The nanobody covers a helical stretch of the putative acetyltransferase YjbC from Bacillota, along with the loops on either side. This surface mixes exposed hydrophobic side chains with acidic and basic ones.

Target sequence: MFERIYKDTFCTVYPILEEAFPVEELREEQRQKALLDQPRYRLYGMKEDNGILQGVIALWDFDDFLYFEHFAIQPSFRNEGFGGKKLAEVIAWAKKPIVLEVEVPKDDFTLRRVGFYERHGFYFNEYPYLQPPMRAGQGMLPLRLMTMPEKISEDEYKRYKSLIYKDVYNYEEA

Starting nanobody: EVQLVESGGGVVQPGGSLRLSCVASRISLSLKSMAWYRQTPGNQRDWLATILRSGITFYADSVKGRFTVSRDNAKNTVYLQMNSLRPEDTALYYCGDLNGGYWGQGTLVTVSS

Predicted starting complex, target first:
Amino acid sequence: MFERIYKDTFCTVYPILEEAFPVEELREEQRQKALLDQPRYRLYGMKEDNGILQGVIALWDFDDFLYFEHFAIQPSFRNEGFGGKKLAEVIAWAKKPIVLEVEVPKDDFTLRRVGFYERHGFYFNEYPYLQPPMRAGQGMLPLRLMTMPEKISEDEYKRYKSLIYKDVYNYEEA
Amino acid sequence: EVQLVESGGGVVQPGGSLRLSCVASRISLSLKSMAWYRQTPGNQRDWLATILRSGITFYADSVKGRFTVSRDNAKNTVYLQMNSLRPEDTALYYCGDLNGGYWGQGTLVTVSS
């Protein structure tokens, strides 16, 4: 089941995120912890009946869509079927459109990631999205957006980007 | 039973062209993102090209500009047009879905003088 994570148990979650994401896609520990003060930010641990933390999902709850920032499964629980099962469970309770970022496809590995989300109802969008820096000294990171239940128009893309830039990244376009 | 059948392989001289076909039975390719791979004996399978169910295409650097992937949903077929062939393109060529659940038996391409 999904258990809401607050500041007092955040330390159990950050190592999972740190193992799963490169420094370009994850803030320093204290900056990630501070997000728990943000009303839109929700962090969940995935636990079984034995209380063992199997994974983490971090999302931002906008008025008419969810932004999935991080989705990670602990290495000891990783297999193709487990991650897909957990994603399907999250989608079932989300109840509104979902937006997530993927690496720009360039090889079989990055394309299989796209295929994973396609199997779960996501659509690939070609807009030239740049993720604002997560840490000091980093540049903009080229990524692409995948969305469900459908592809988004250019106007929707600009609106989603604007909201994400503002609330998630505190970034103003020039 | 679900089958993917590749065809169109053969012997061709350097600089030549071939068009490979991948025909599916008992599944609809219009709902699948599909990819082409090739393999030489003793080596891992190399990814070449992908066509998403939306029609968006991606290519490995080694074949970009020379190979074109396409689909014809009415014929339940995915194609690989191979131009400017080189001896290093000699391999067994496969199509498959991005999930890796279905694979054909492959079609042999030999590029030699």

All structures and binding effects here are computed, not measured, and may be mistaken. Numbering is sequential along each chain, with no antibody scheme; residues named up to 100 are the binder's, and higher ones the target's.

Initially, the binder's CDR2 loop covers target L111, V114 and F124, framework residues Y37 and W47 lie against D108, CDR1 reaches E118, and CDR3 meets G115 and R119. Each design is made from, and compared with, the best so far, called the parent.

## Design 1: R53→G, L98→T

Binder R53 hydrogen-bonds to the backbone of target F122, and L98 rests on G115. With these edits, the modelled interaction gets weaker. The G53 backbone bonds to E118 and T98 to R112, apparently too little to repay the lost contacts.

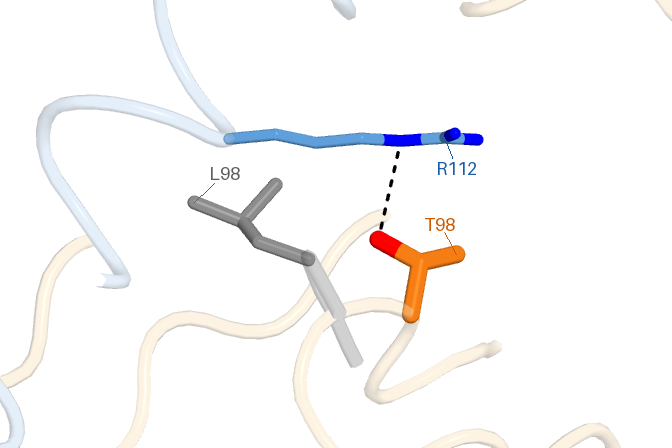
L98→T near target R112, with the old binder laid onto the new pose, the old side chain gray, the new one orange and the target blue. Only one of the repeated predictions is pictured each time, with dashes for its possible hydrogen bonds; the description keeps to bonds found in a majority of the models.

## Design 2: S33→Y, L98→H

S33 in CDR1 hydrogen-bonds to target E118, while L98 covers G115. Replacing both is predicted to weaken binding. Y33 lies against L111 and G115, and H98 bonds to R112. Losing the serine's bond may outweigh these gains.

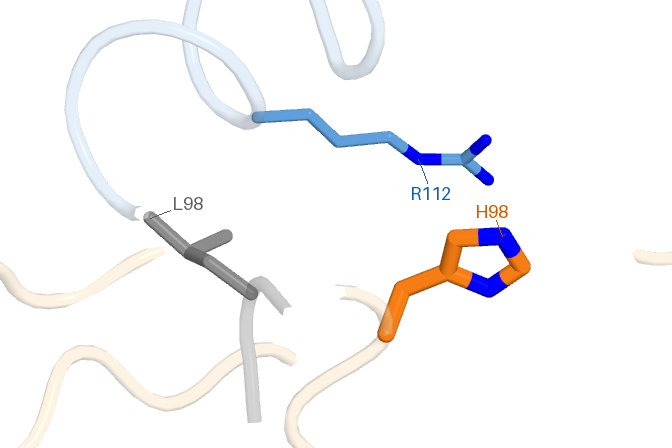
L98→H beside target R112, with the old binder laid onto the new pose.

## Design 3: S33→R, L52→K, L98→N, N99→Q

Alongside S33 on E118 and L98 on G115, L52 packs against target V114 and F124, and N99 bonds to R119. The modelled interface deteriorates sharply, and no reliable pose emerges. A charge on the hydrophobic patch is one plausible cause.

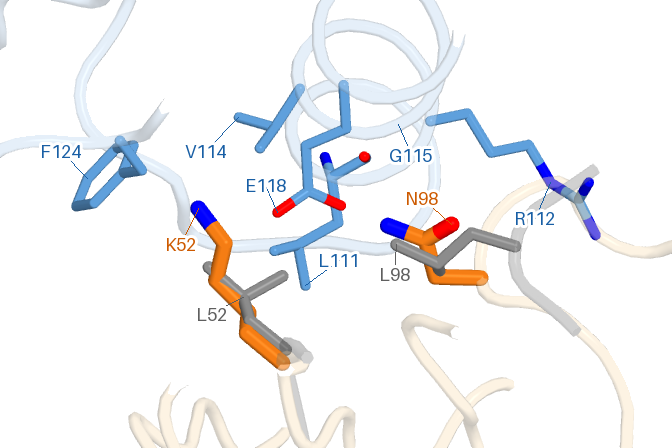
L98→N and L52→K on the parent's pose, near target V114, G115 and F124.

## Design 4: L52→R, R53→N, F58→L, L98→N

F58 sits against target P105, L111 and F124, sharing F124 with L52; R53 holds F122 and L98 meets G115. This set is predicted to destabilize the complex greatly. The binder's placement becomes uncertain, perhaps because so much nonpolar surface goes at once.

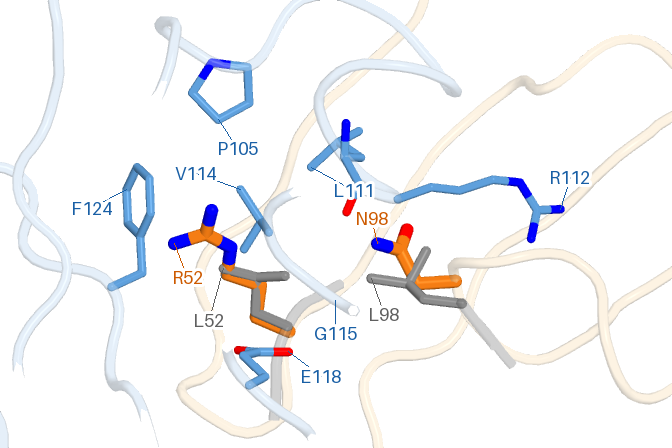
L52→R and L98→N on the parent's pose, near target V114, G115 and F124.

## Design 5: I56→T, G100→S

I56 leans on target F124 and E126, whereas G100 has no steady partner. The modelled interaction gets much weaker. T56 hydrogen-bonds to E126 but leaves F124, suggesting that a polar bond, which competes with water, poorly replaces hydrophobic packing. S100 still lacks a partner but could alter the loop's shape.

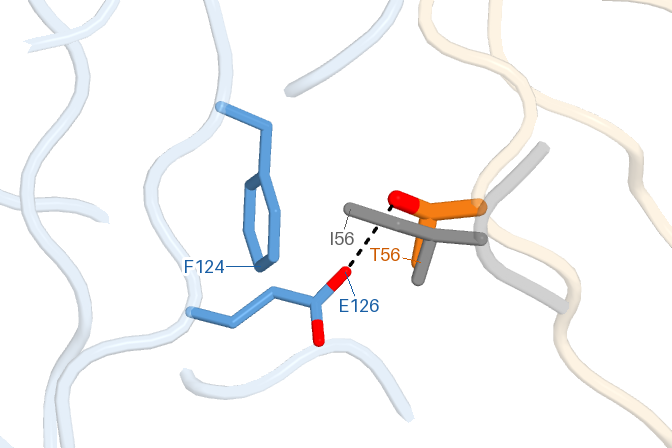
I56→T beside target F124 and E126.

## Design 6: S33→A, L52→F

S33 offers its hydroxyl to target E118, and L52 fits against V114 and F124. These edits are predicted to weaken binding severely, leaving no dependable pose. Alanine cannot make the serine's bond, and the ring may not fit where leucine does.

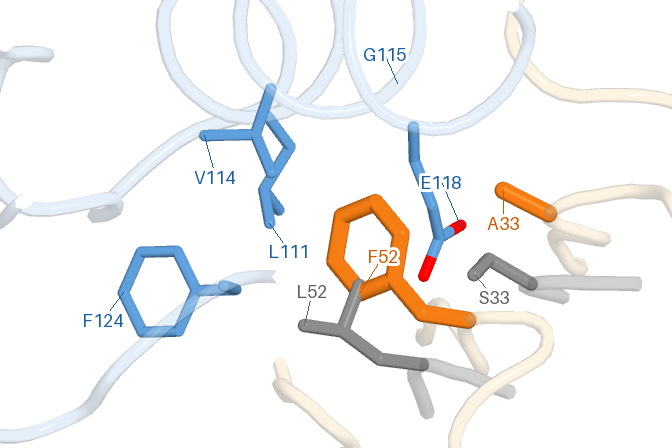
L52→F and S33→A near target V114, E118 and F124.

## Design 7: I56→N, N99→Q

I56 touches target F124 and E126, and N99 bonds to R119. Here the modelled interface deteriorates badly. N56 keeps both neighbours and bonds to E126, while Q99 stays against R119 but moves its bond to the G115 backbone. The contacts hardly explain so large a loss, though a polar amide may suit F124 poorly.

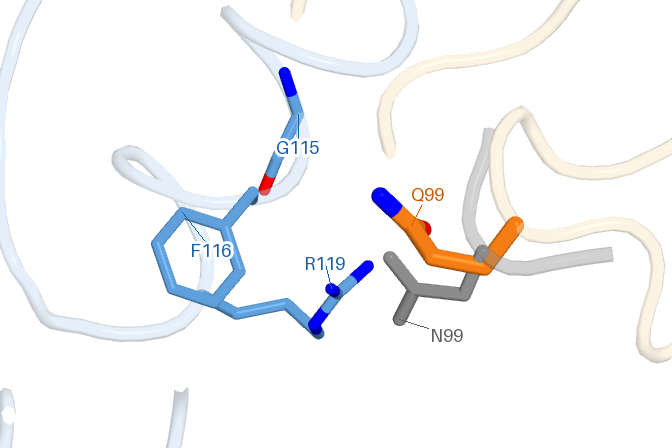
N99→Q near target G115, F116 and R119.

## Design 8: L52→Y, I56→T, F58→N, L98→F

L52, I56 and F58 all meet target F124, and L98 lies on G115. A far weaker modelled interaction results, with no trustworthy pose. Disturbing the whole cluster around F124 probably contributes.

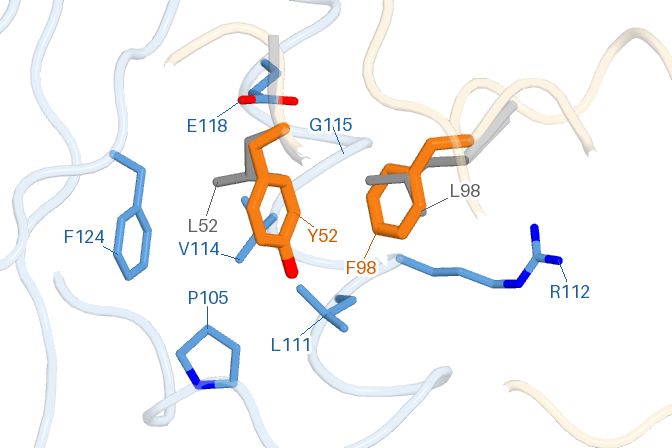
L98→F and L52→Y on the parent's pose, near target V114, G115 and F124.

## Design 9: S33→K, L52→Q, R53→D, G100→N

S33 and R53 bond to target E118 and F122 respectively, L52 covers V114 and F124, and G100 is free. The combination is predicted to destabilize the complex strongly. Its pose is unresolved, but glutamine sacrifices hydrophobic character, and D53 might repel E118.

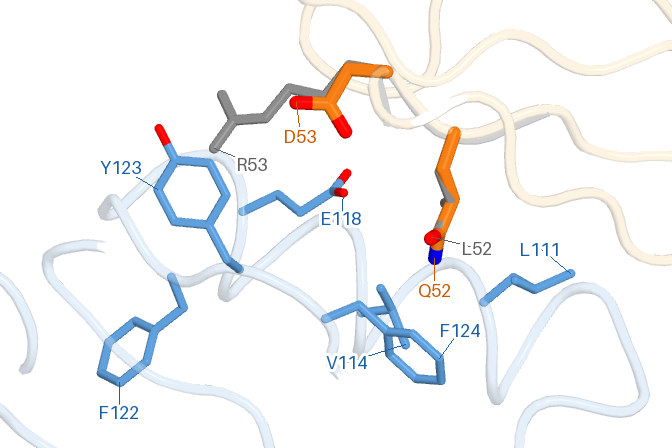
L52→Q and R53→D on the parent's pose, near target V114, E118, F122 and F124.

## Design 10: T50→V, L98→D

T50 contacts target L111, and L98 contacts G115. The modelled interface deteriorates greatly, and the binder cannot be placed reliably. Pressing a carboxylate against the helix could carry a high cost in lost hydration.

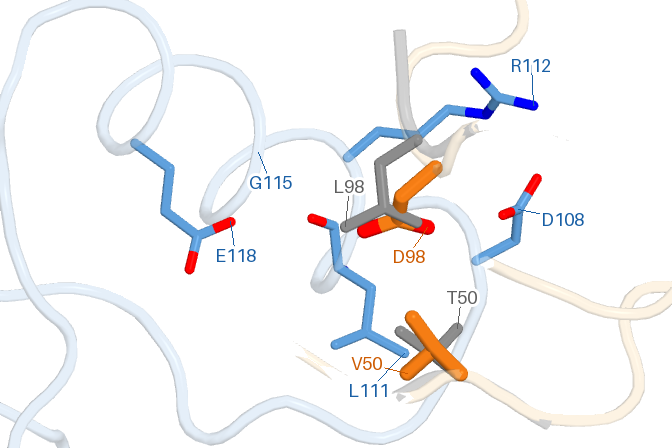
L98→D and T50→V on the parent's pose, near target D108, L111 and G115.

## Design 11: T50→G, R53→Y, I56→F, N99→D

T50 touches target L111, R53 the F122 backbone, I56 both F124 and E126, and N99 bonds to R119. Together, the edits are predicted to strengthen binding, and this design becomes the parent.

D99 forms a salt bridge with R119, Y53 and L52 pack against E118, and F56 keeps the isoleucine's partners. G50 only grazes L111, and L98 leaves G115. Charge pairing and aromatic packing are plausible gains, but no edit can be credited alone.

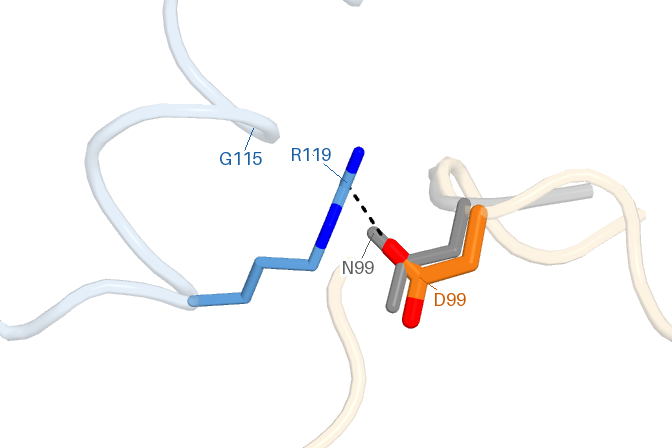
N99→D near target G115 and R119.

## Design 12: L52→M, F58→W, D99→W, G100→D

L52 and F58 flank target F124, D99 pairs with R119, and G100 brushes R112. The modelled interaction gets much weaker, and no clear pose remains. Tryptophan cannot keep the salt bridge, and the reshaped hydrophobic side chains may fit poorly.

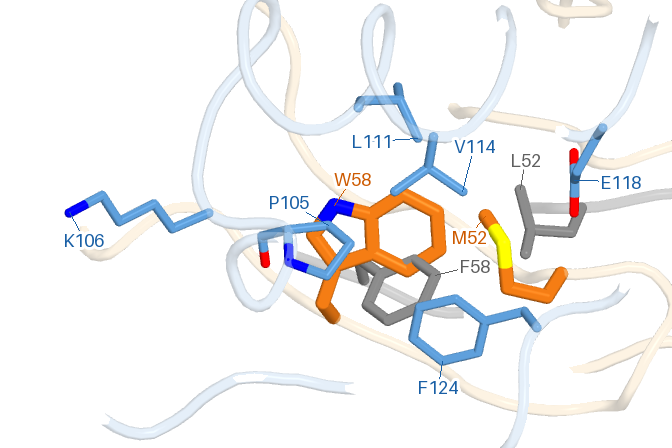
F58→W and L52→M near target P105, L111, V114 and F124.

## Design 13: Y53→S, L98→F

Y53 rests on target E118; in this parent, L98 touches L111 and bonds through its backbone to R112. The pair is predicted to weaken binding greatly. S53 hydrogen-bonds to E118 and F98 adds packing against R112, but binder Y37 loses its own bond to R112. That loss, or the missing tyrosine ring, may be responsible.

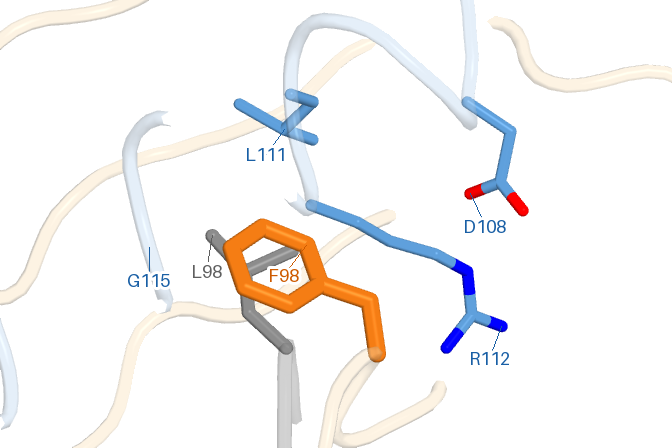
L98→F near target D108, L111, R112 and G115.

## Design 14: G50→I, L52→Y, F56→H, F58→I

G50 skims target L111, while L52, F56 and F58 surround F124. The modelled interface deteriorates steeply. With no credible pose, one can only suspect that CDR2 no longer matches the hydrophobic patch.

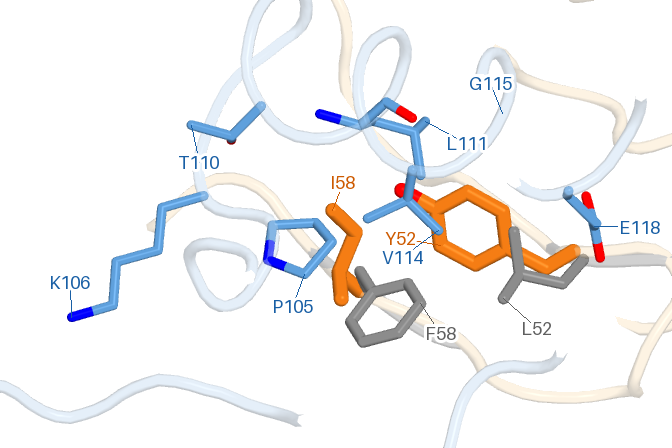
L52→Y and F58→I on the parent's pose, near target P105, L111 and V114.

## Design 15: L52→Y, Y53→R

L52 meets target V114, E118 and F124, and Y53 also lies on E118. The edits are predicted to destabilize the complex severely, and the pose becomes uncertain. Since the starting design accommodates R53, the bulkier Y52 is the likelier cause.

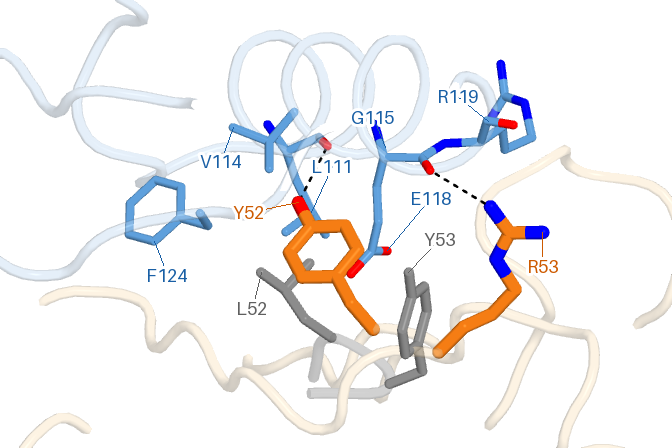
L52→Y and Y53→R near target V114, E118 and F124.

## Design 16: S54→G, D97→A

S54 makes only glancing contact with target E118, as D97 does with R112. The modelled interaction gets weaker. G54 has no steady partner, A97 still grazes R112, and binder D99 loses its salt bridge to R119. An indirect effect on loop shape is possible.

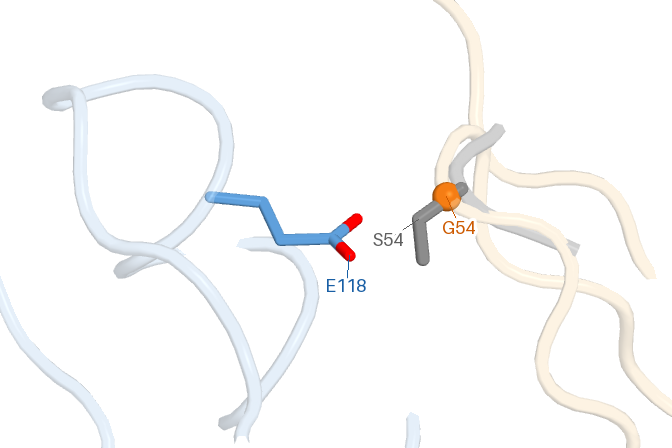
S54→G near target E118.

## Design 17: S33→P, S54→Q

S33 hydrogen-bonds to target E118, which S54 just reaches. Editing both is predicted to weaken binding. Q54 gains contacts with E118, F122 and Y123, and binder F56 reaches K151, but P33 merely brushes G115. Losing the S33 bond, along with that between Y37 and R112, may outweigh the additions.

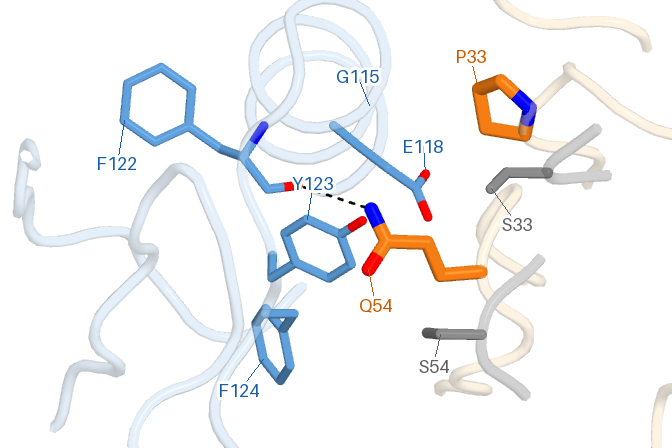
S54→Q and S33→P near target G115, E118, F122 and Y123.

## Design 18: F56→V, D97→T

F56 lies against target F124 and E126, and D97 scarcely reaches R112. The modelled interface improves, and both edits are kept. V56 and T97 retain those same contacts, while L98 regains G115 and D99 loses its salt bridge. The binder may settle more snugly, though the contacts do not clearly explain the gain.

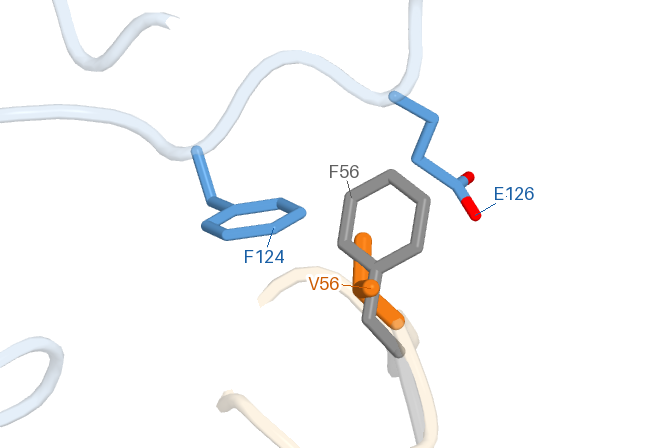
F56→V beside target F124 and E126.

## What this target wants

Design 18 is the best overall. It carries T50→G, R53→Y, I56→V, D97→T and N99→D, and its modelled interaction is much stronger than the starting design's, with a confidently predicted interface.

Final nanobody: EVQLVESGGGVVQPGGSLRLSCVASRISLSLKSMAWYRQTPGNQRDWLAGILYSGVTFYADSVKGRFTVSRDNAKNTVYLQMNSLRPEDTALYYCGTLDGGYWGQGTLVTVSS

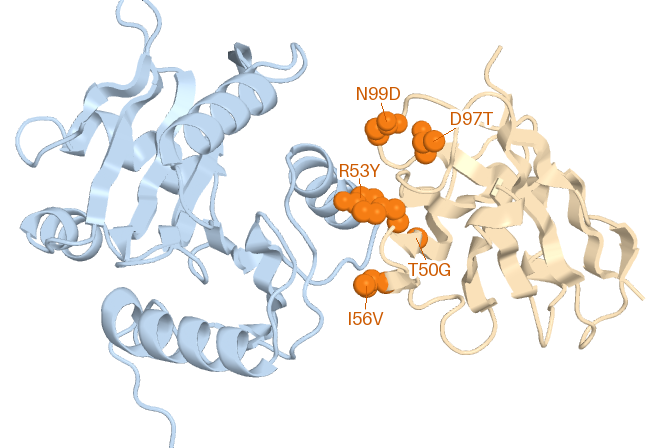
The whole final complex, with the target pale blue, the binder pale orange and side chains that differ from the start as orange spheres.

The predictions favor a hydrophobic centre, with binder L52 against target V114 and F124, and F58 against P105, L111 and F124. Every design that replaces L52 loses a reliable pose, although never through that edit alone, and F58 changes only alongside L52. Position 56 accepts nonpolar side chains of different sizes, while polar ones appear only in designs predicted to be much weaker.

Around this centre, the predictions favor the small hydroxyl side chain of S33 and the ring of Y53 at target E118, and leucine at 98 against L111, R112 and G115. Aspartate at 99 appears to suit R119, though the best design does without the salt bridge. The unedited framework residues Y37 and W47 hold the region around target D108.

The predictions argue against charge or extra bulk at 52, and against trading nonpolar packing at 56 or 98 for new hydrogen bonds. Because the edits always come in groups, each of these preferences remains an inference.